# Substitutions in a minibinder against a BMC domain protein

A tyrosine stands out at the binding site of this target, a BMC domain-containing protein from Vibrionaceae. It offers both an aromatic ring and a hydroxyl group, and both helices of a 66-residue minibinder met it.

Target sequence: MDNAIGCVELSSIARGYEVADAMVKSANVKILFHRTTCPGKFVIVVNGDIGAVSASVEHGLVAGRGEVIDHVIISNIHSDVFSAISGTTDVTKHGAFGVIETYSMAAVIEAADAAVKASDVVLMDIQLAMAIGGKGVVTLSGDVSAVQSAIELACERVKEKGVLVNQCVIANPSREIVETAI

Starting binder sequence: SRAERLRRSINIFRALVDEQRTLVGPSPESRAWLERHAEIMLANFDDPEDRARLRAAFEREIARLQ

Folding the sequences together gives this model.
């Protein structure tokens, strides 16, 4: 079952390419995503079954050595997260708006997954490797109580890793804000 | 683990300093920005000893801005 995702985030672009190559050669995984980010970060996301992803990430951590910033393995990634990483979400929802901002790409993927599993929210967007510091941002919508619960759980997970930047819940967001967040 | 959390935070902060050095250069503004993010990152930690270790490490990284 190919529902696992692994992410390795590095502080070196050249090492990132070496790590990505090692990851795909070491196990039966597909690269969903790899990207250089500003400045000098590199993020790799692979998909496969949990055994393959675990092996792939483990080899990636070895190849990355001291330049690994963060990593995550998620054994049964929520399909909405998989779609958002792949860039195939088709979402126009209204209701409360939630945002989580993290210092690592691995953490934002984990936060997104935790959020959509925790309550009846819709994942609007995951922004990986955007702008200053290569931060991660996830946006979601739903009923106010559902968004509040999802944000609370996801932020606890991100704080456990030491990488929470900020979060907010906007109970009645303007249409303009929702449209620019997509 | 606790050691992993500290190491991760230091590595992330080092990357923030490197970004400021490359894109902005040493300035009062880039130093203030880094100091602000140091406080934001420290807020993720409750243990005063961990916070003290991280603060010392972050100050060392900020010194590299020059």

Every binding outcome here came from computation on a predicted structure; nothing was measured.

At the start, the binder's Ile12 and Leu16 in helix 1 and His37, Ile40 and Met41 in helix 2 surrounded that tyrosine, Tyr103. Binder Arg8 formed a salt bridge with target Asp70, while binder Arg5, Arg8 and Asn44 hydrogen-bonded to the target backbone between Lys159 and Leu164. Each mutant was made from, and compared with, the best design so far, called the reference.

Mutant 1. The Ile12→Leu + Glu19→Ile + Ile40→Met variant showed far poorer predicted binding. Binder Ile12 and Ile40 had both rested against target Tyr103, and binder Glu19 had hydrogen-bonded to the backbone of target Gly133. The mutant could not be placed reliably on the target, so no new contacts explained the loss and no single substitution could be blamed.

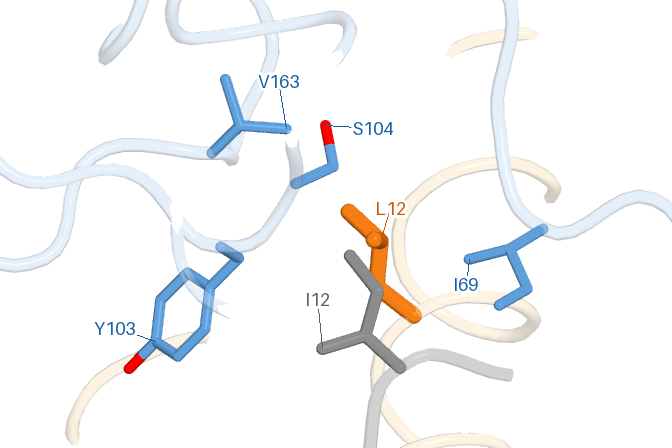
Ile12→Leu beside target Ile69, Tyr103 and Val163, with the old side chain gray, the new one orange and target residues blue. Here and below, any dashes link polar atoms that lie close in one sampled model; the discussion ignores those that don't recur across predictions.

Mutant 2. With Asn11→Leu, the binder outperformed the reference in the prediction. This helix 1 asparagine had only grazed target Gly66 and Val68, whereas leucine settled against target Ile69. Binder Arg7 gained a hydrogen bond to the backbone of target Val68, and binder Arg8 gained packing and a backbone hydrogen bond at Ile69. The nonpolar contact probably seated the helix better along this strand. This mutant became the reference.

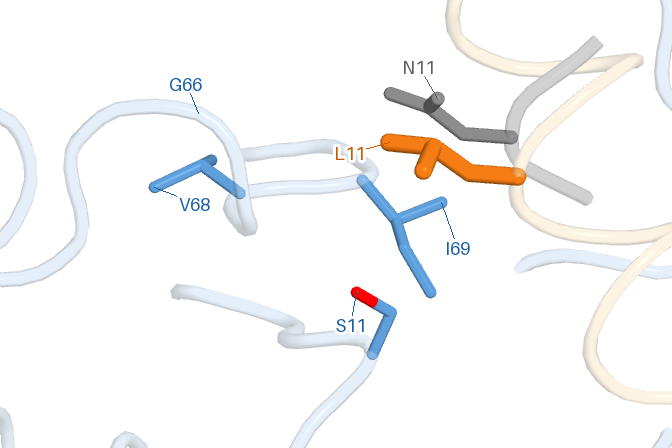
Asn11→Leu with target Ser11, Gly66, Val68 and Ile69.

Mutant 3. When the binder took on Glu4→Leu, its modelled engagement with the target was impaired. The glutamate, early in helix 1, had brushed target His71; leucine found no lasting partner, although binder Arg7 gained contact with target Gly66. These small shifts did not explain the decline.

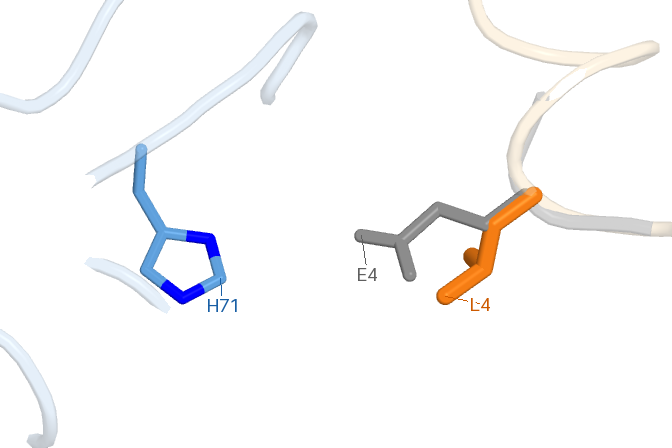
Glu4→Leu with target His71.

Mutant 4. Ala15→His + His37→Tyr + Ile40→Val was predicted to be strongly affinity-lowering. Binder Ala15 had lain against target Pro39, and binder His37 and Ile40 against target Tyr103. No dependable bound arrangement emerged for the mutant. The larger side chains at 15 and 37 may have crowded the interface, but their effects were not separated.

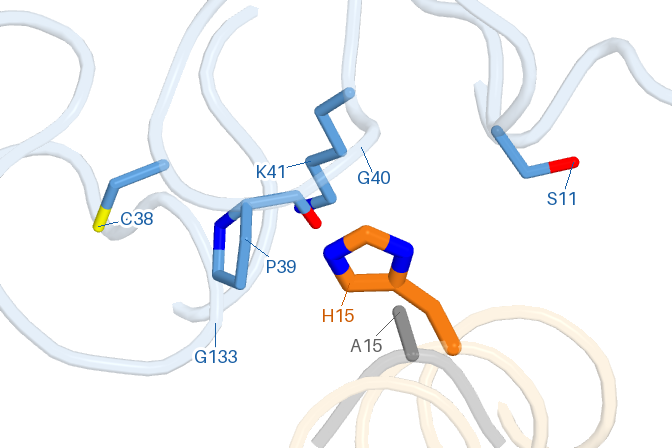
Ala15→His among target Ser11, Cys38, Pro39, Lys41 and Gly133.

Mutant 5. Following Arg7→Val + Ala43→Asp + Asn44→Ser, computed binding was greatly reduced. Binder Arg7 had hydrogen-bonded to the target backbone at Val68, and binder Asn44 at Val163 and Leu164, while binder Ala43 scarcely reached target Lys159. Shorter side chains at 7 and 44 may have forfeited those bonds, though the mutant's position was too uncertain to tell.

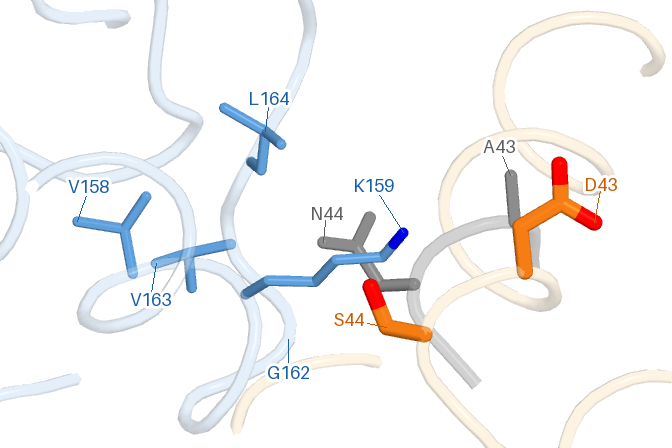
Asn44→Ser and Ala43→Asp with target Lys159, Gly162, Val163 and Leu164.

Mutant 6. The Ile40→Thr variant showed essentially unchanged predicted binding. Threonine, branched like isoleucine but smaller and more polar, kept this helix 2 position in contact with target Tyr103 and Val165. The full bulk of isoleucine therefore seemed unnecessary. The substitution was not carried forward from this mutant.

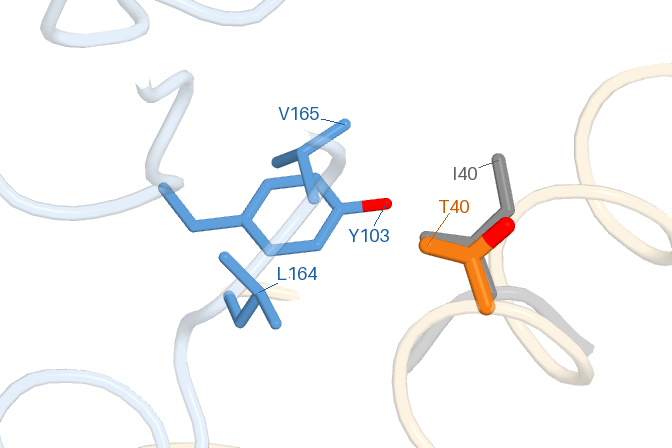
Ile40→Thr beside target Tyr103, Leu164 and Val165.

Mutant 7. Carrying Glu19→Gly + Gln20→Tyr + Met41→Leu, the binder was predicted to outperform the reference. In helix 1, Gly19 gave up the glutamate's packing against target Ile132 and its hydrogen bond to the Gly133 backbone, and now only skimmed target Pro39. Binder Tyr20, however, leaned on Ile132, which glutamine had hardly reached, and binder Leu41 kept methionine's contact with target Tyr103. The new aromatic contact was a plausible source of the gain, but was not tested alone. All three substitutions entered the reference.

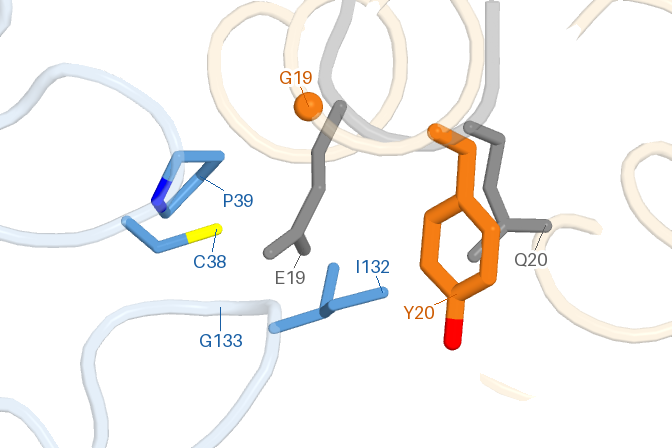
Glu19→Gly and Gln20→Tyr with target Cys38, Pro39, Ile132 and Gly133.

Mutant 8. With Ala15→Val in helix 1, engagement was expected to be preserved. Alanine had lightly touched target Pro39 and Lys41, and valine packed against both and against target Ser11. Binder Trp33 also reached target Ile132, but binder Leu16 lost target Gly133. The added contact brought no clear benefit, and the reference stood.

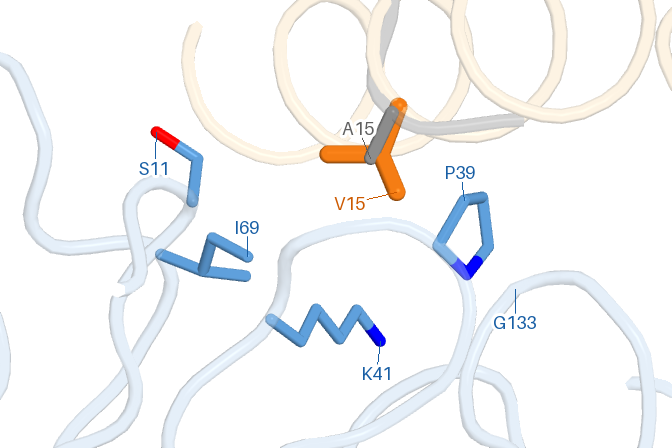
Ala15→Val among target Ser11, Pro39, Lys41, Ile69 and Gly133.

Mutant 9. His37→Asp was computed to be affinity-preserving. Aspartate retained the hydrogen bond from helix 2 to target Tyr103 but lost the histidine ring's packing, which suggested that this packing was dispensable. Meanwhile binder Thr22 reached target Pro39, and binder Leu23 exchanged target Cys38 for Pro39 and Ile132. The reference kept its histidine.

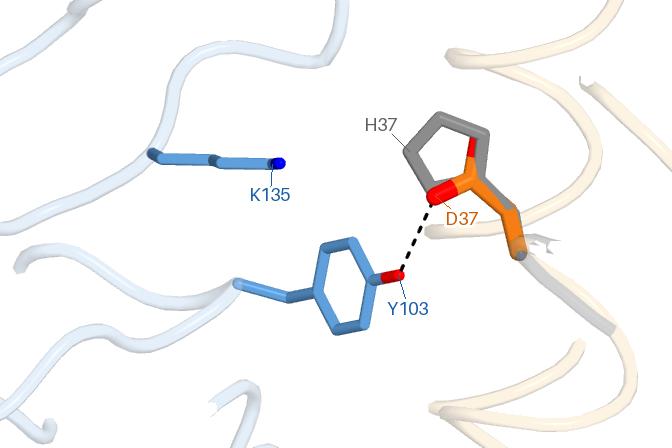
His37→Asp with target Tyr103 and Lys135.

Mutant 10. After Leu11→Ser + Leu41→Val, predicted binding fell sharply. The smaller side chains still met target Ile69 and Tyr103, respectively. However, binder Arg8 lost its packing and backbone hydrogen bond at Ile69, and binder Arg7 lost a bond to the backbone of target Gly66. Those Arg8 contacts had arrived with binder Leu11, suggesting that the leucine supported its neighbours, although valine at 41 may also have contributed.

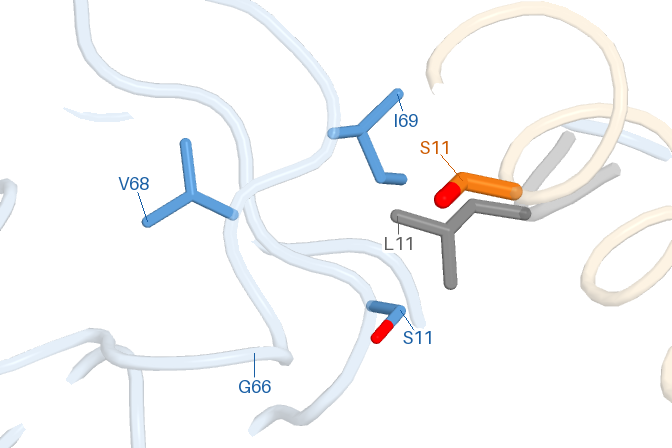
Binder Leu11→Ser with target Ser11, Gly66, Val68 and Ile69.

Mutant 11. The Leu41→Tyr variant showed much poorer modelled binding. The new ring on helix 2 still touched target Tyr103, but on helix 1, Arg5 lost packing against target Glu160, and Arg8 against target Lys161 and Val163. Since methionine and leucine had both been accommodated, the bulky, rigid ring may have shifted how the binder sat.

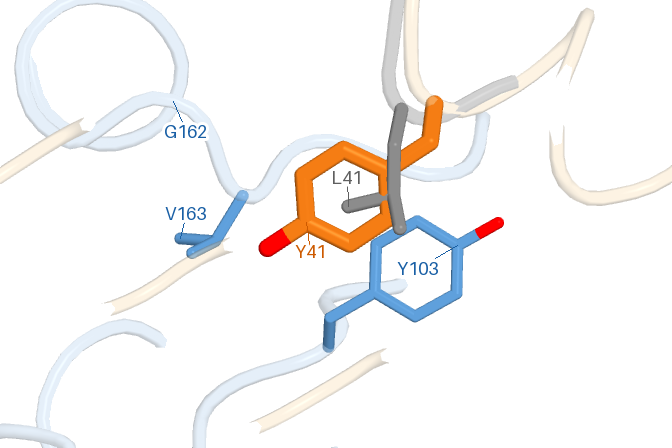
Leu41→Tyr beside target Tyr103, Gly162 and Val163.

Mutant 12. With Ala15→Val + Ile40→Thr, the binder surpassed the reference in predicted binding. Binder Val15 again fitted against target Ser11, Pro39 and Lys41, where alanine had made little contact, and binder Thr40 retained target Tyr103 and Val165. Each had been neutral alone, threonine in an earlier reference. Small benefits may have added up, and this time binder Leu16 kept target Gly133, but the contacts did not settle the cause. Both substitutions joined the reference.

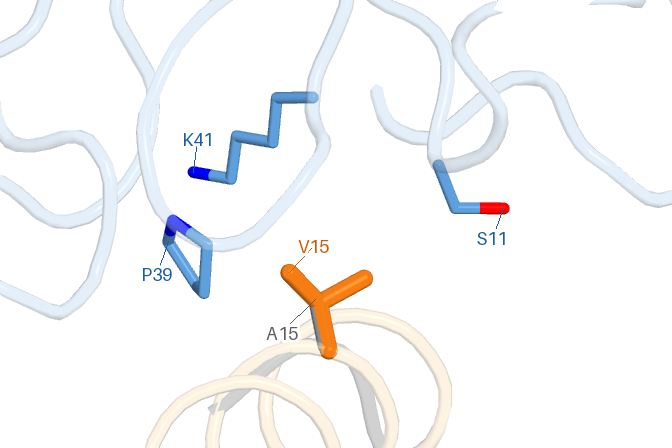
Ala15→Val with target Ser11, Pro39 and Lys41.

Mutant 13. Once the binder took on Asn44→Leu, its predicted engagement was impaired. Leucine still lay against target Gly162, Val163 and Leu164, but could not reproduce the amide's hydrogen bonds to the Val163 and Leu164 backbone. Binder Phe45, just past helix 2, also lost Gly162. This stretch of target backbone apparently suited a polar partner better than a nonpolar one of similar size.

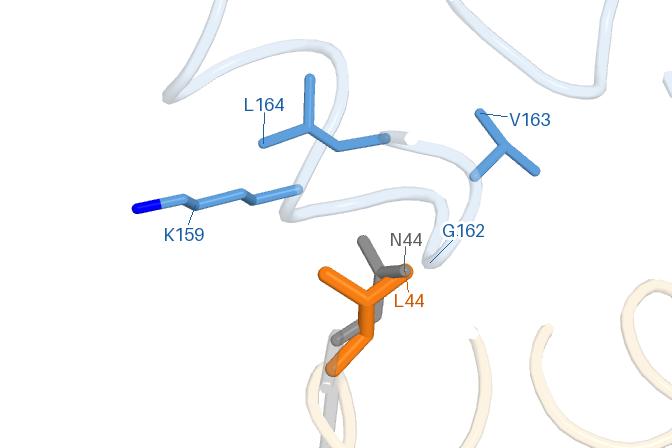
Asn44→Leu with target Lys159, Gly162, Val163 and Leu164.

Mutant 14. Ile12→Gly was predicted to be severely affinity-lowering. Isoleucine had spanned target Ile69 and Tyr103, whereas glycine made no persistent contact. Removing the side chain probably left a hole in the nonpolar centre of the interface, and glycine's flexibility may also have weakened helix 1.

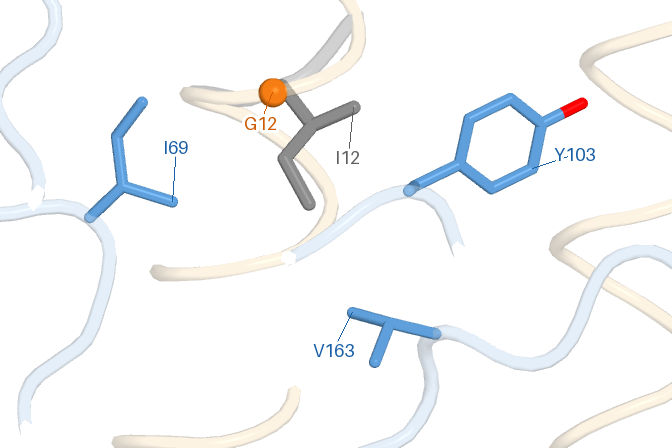
Ile12→Gly among target Ile69, Tyr103 and Val163.

Mutant 15. Following Arg8→His, computed binding was greatly reduced. Histidine kept arginine's packing partners and its hydrogen bonds to the target backbone at Ile69 and Lys161. However, the salt bridge to target Asp70 became an ordinary hydrogen bond, and binder Val15 lost target Ser11. Because histidine is mostly uncharged at neutral pH, the missing charge pair was the likeliest cause.

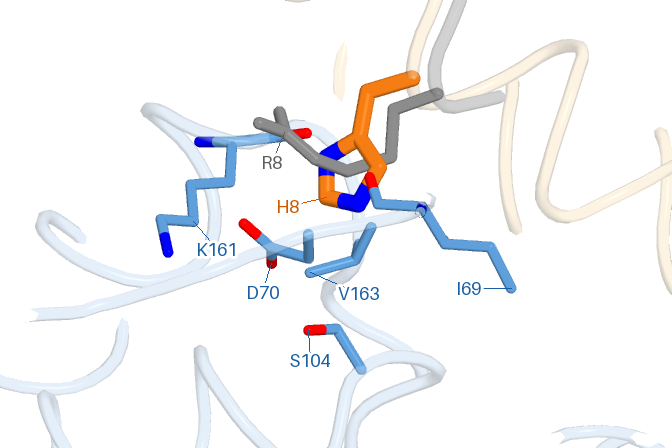
Arg8→His with target Ile69, Asp70, Lys161 and Val163.

Mutant 16. The Leu16→Asn variant showed poorer predicted binding. This helix 1 leucine had nestled among target Tyr103, Ile132 and Gly133. Asparagine kept only Gly133 and added a hydrogen bond to its backbone, which apparently did not repay the lost hydrophobic packing.

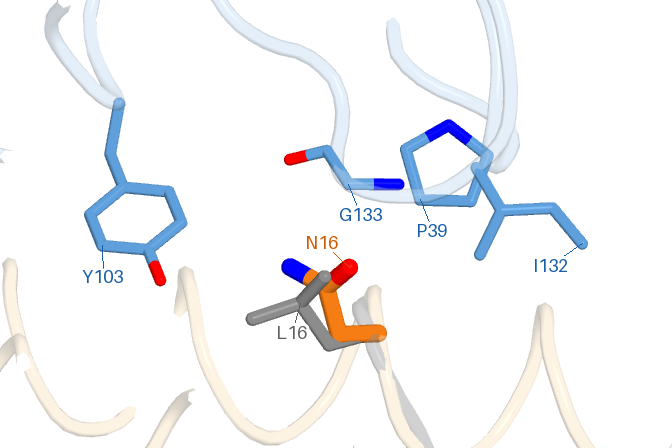
Leu16→Asn with target Pro39, Tyr103, Ile132 and Gly133.

The best design overall was mutant 12, predicted to bind far better than the start. It carried Asn11→Leu + Ala15→Val + Glu19→Gly + Gln20→Tyr + Ile40→Thr + Met41→Leu, and its interface was modelled with confidence.

Final binder sequence: SRAERLRRSILIFRVLVDGYRTLVGPSPESRAWLERHAETLLANFDDPEDRARLRAAFEREIARLQ

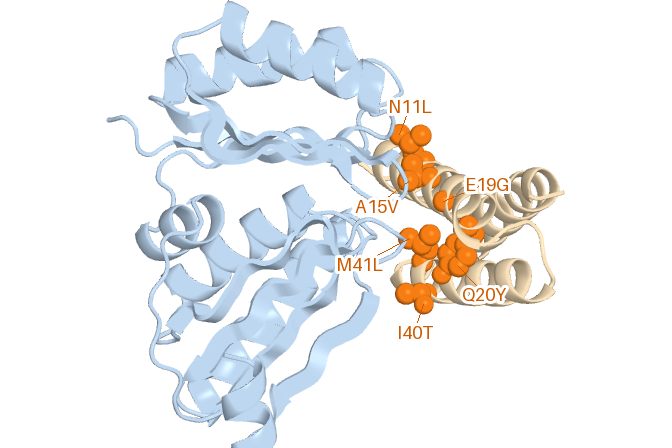
The final complex, with the target pale blue, the binder pale orange and side chains that differ from the start as orange spheres.

The predictions favored a binder with nonpolar side chains over target Ile69, Tyr103 and Ile132: leucine at binder positions 11 and 16, isoleucine at 12, and leucine or methionine at 41. Binder Tyr20 and Val15 extended this surface toward target Ile132 and Pro39, though gains appeared only in combinations. Binder position 40 accepted isoleucine or threonine, and position 37 accepted histidine or aspartate as a hydrogen-bonding partner for target Tyr103.

Around that centre, the predictions favored arginine at binder position 8 to pair with target Asp70, and asparagine at 44 to bond with the target backbone at Val163 and Leu164. They disfavored losing that charge or that amide, emptying binder position 12, and placing asparagine at 16, tyrosine at 41 or leucine at 4.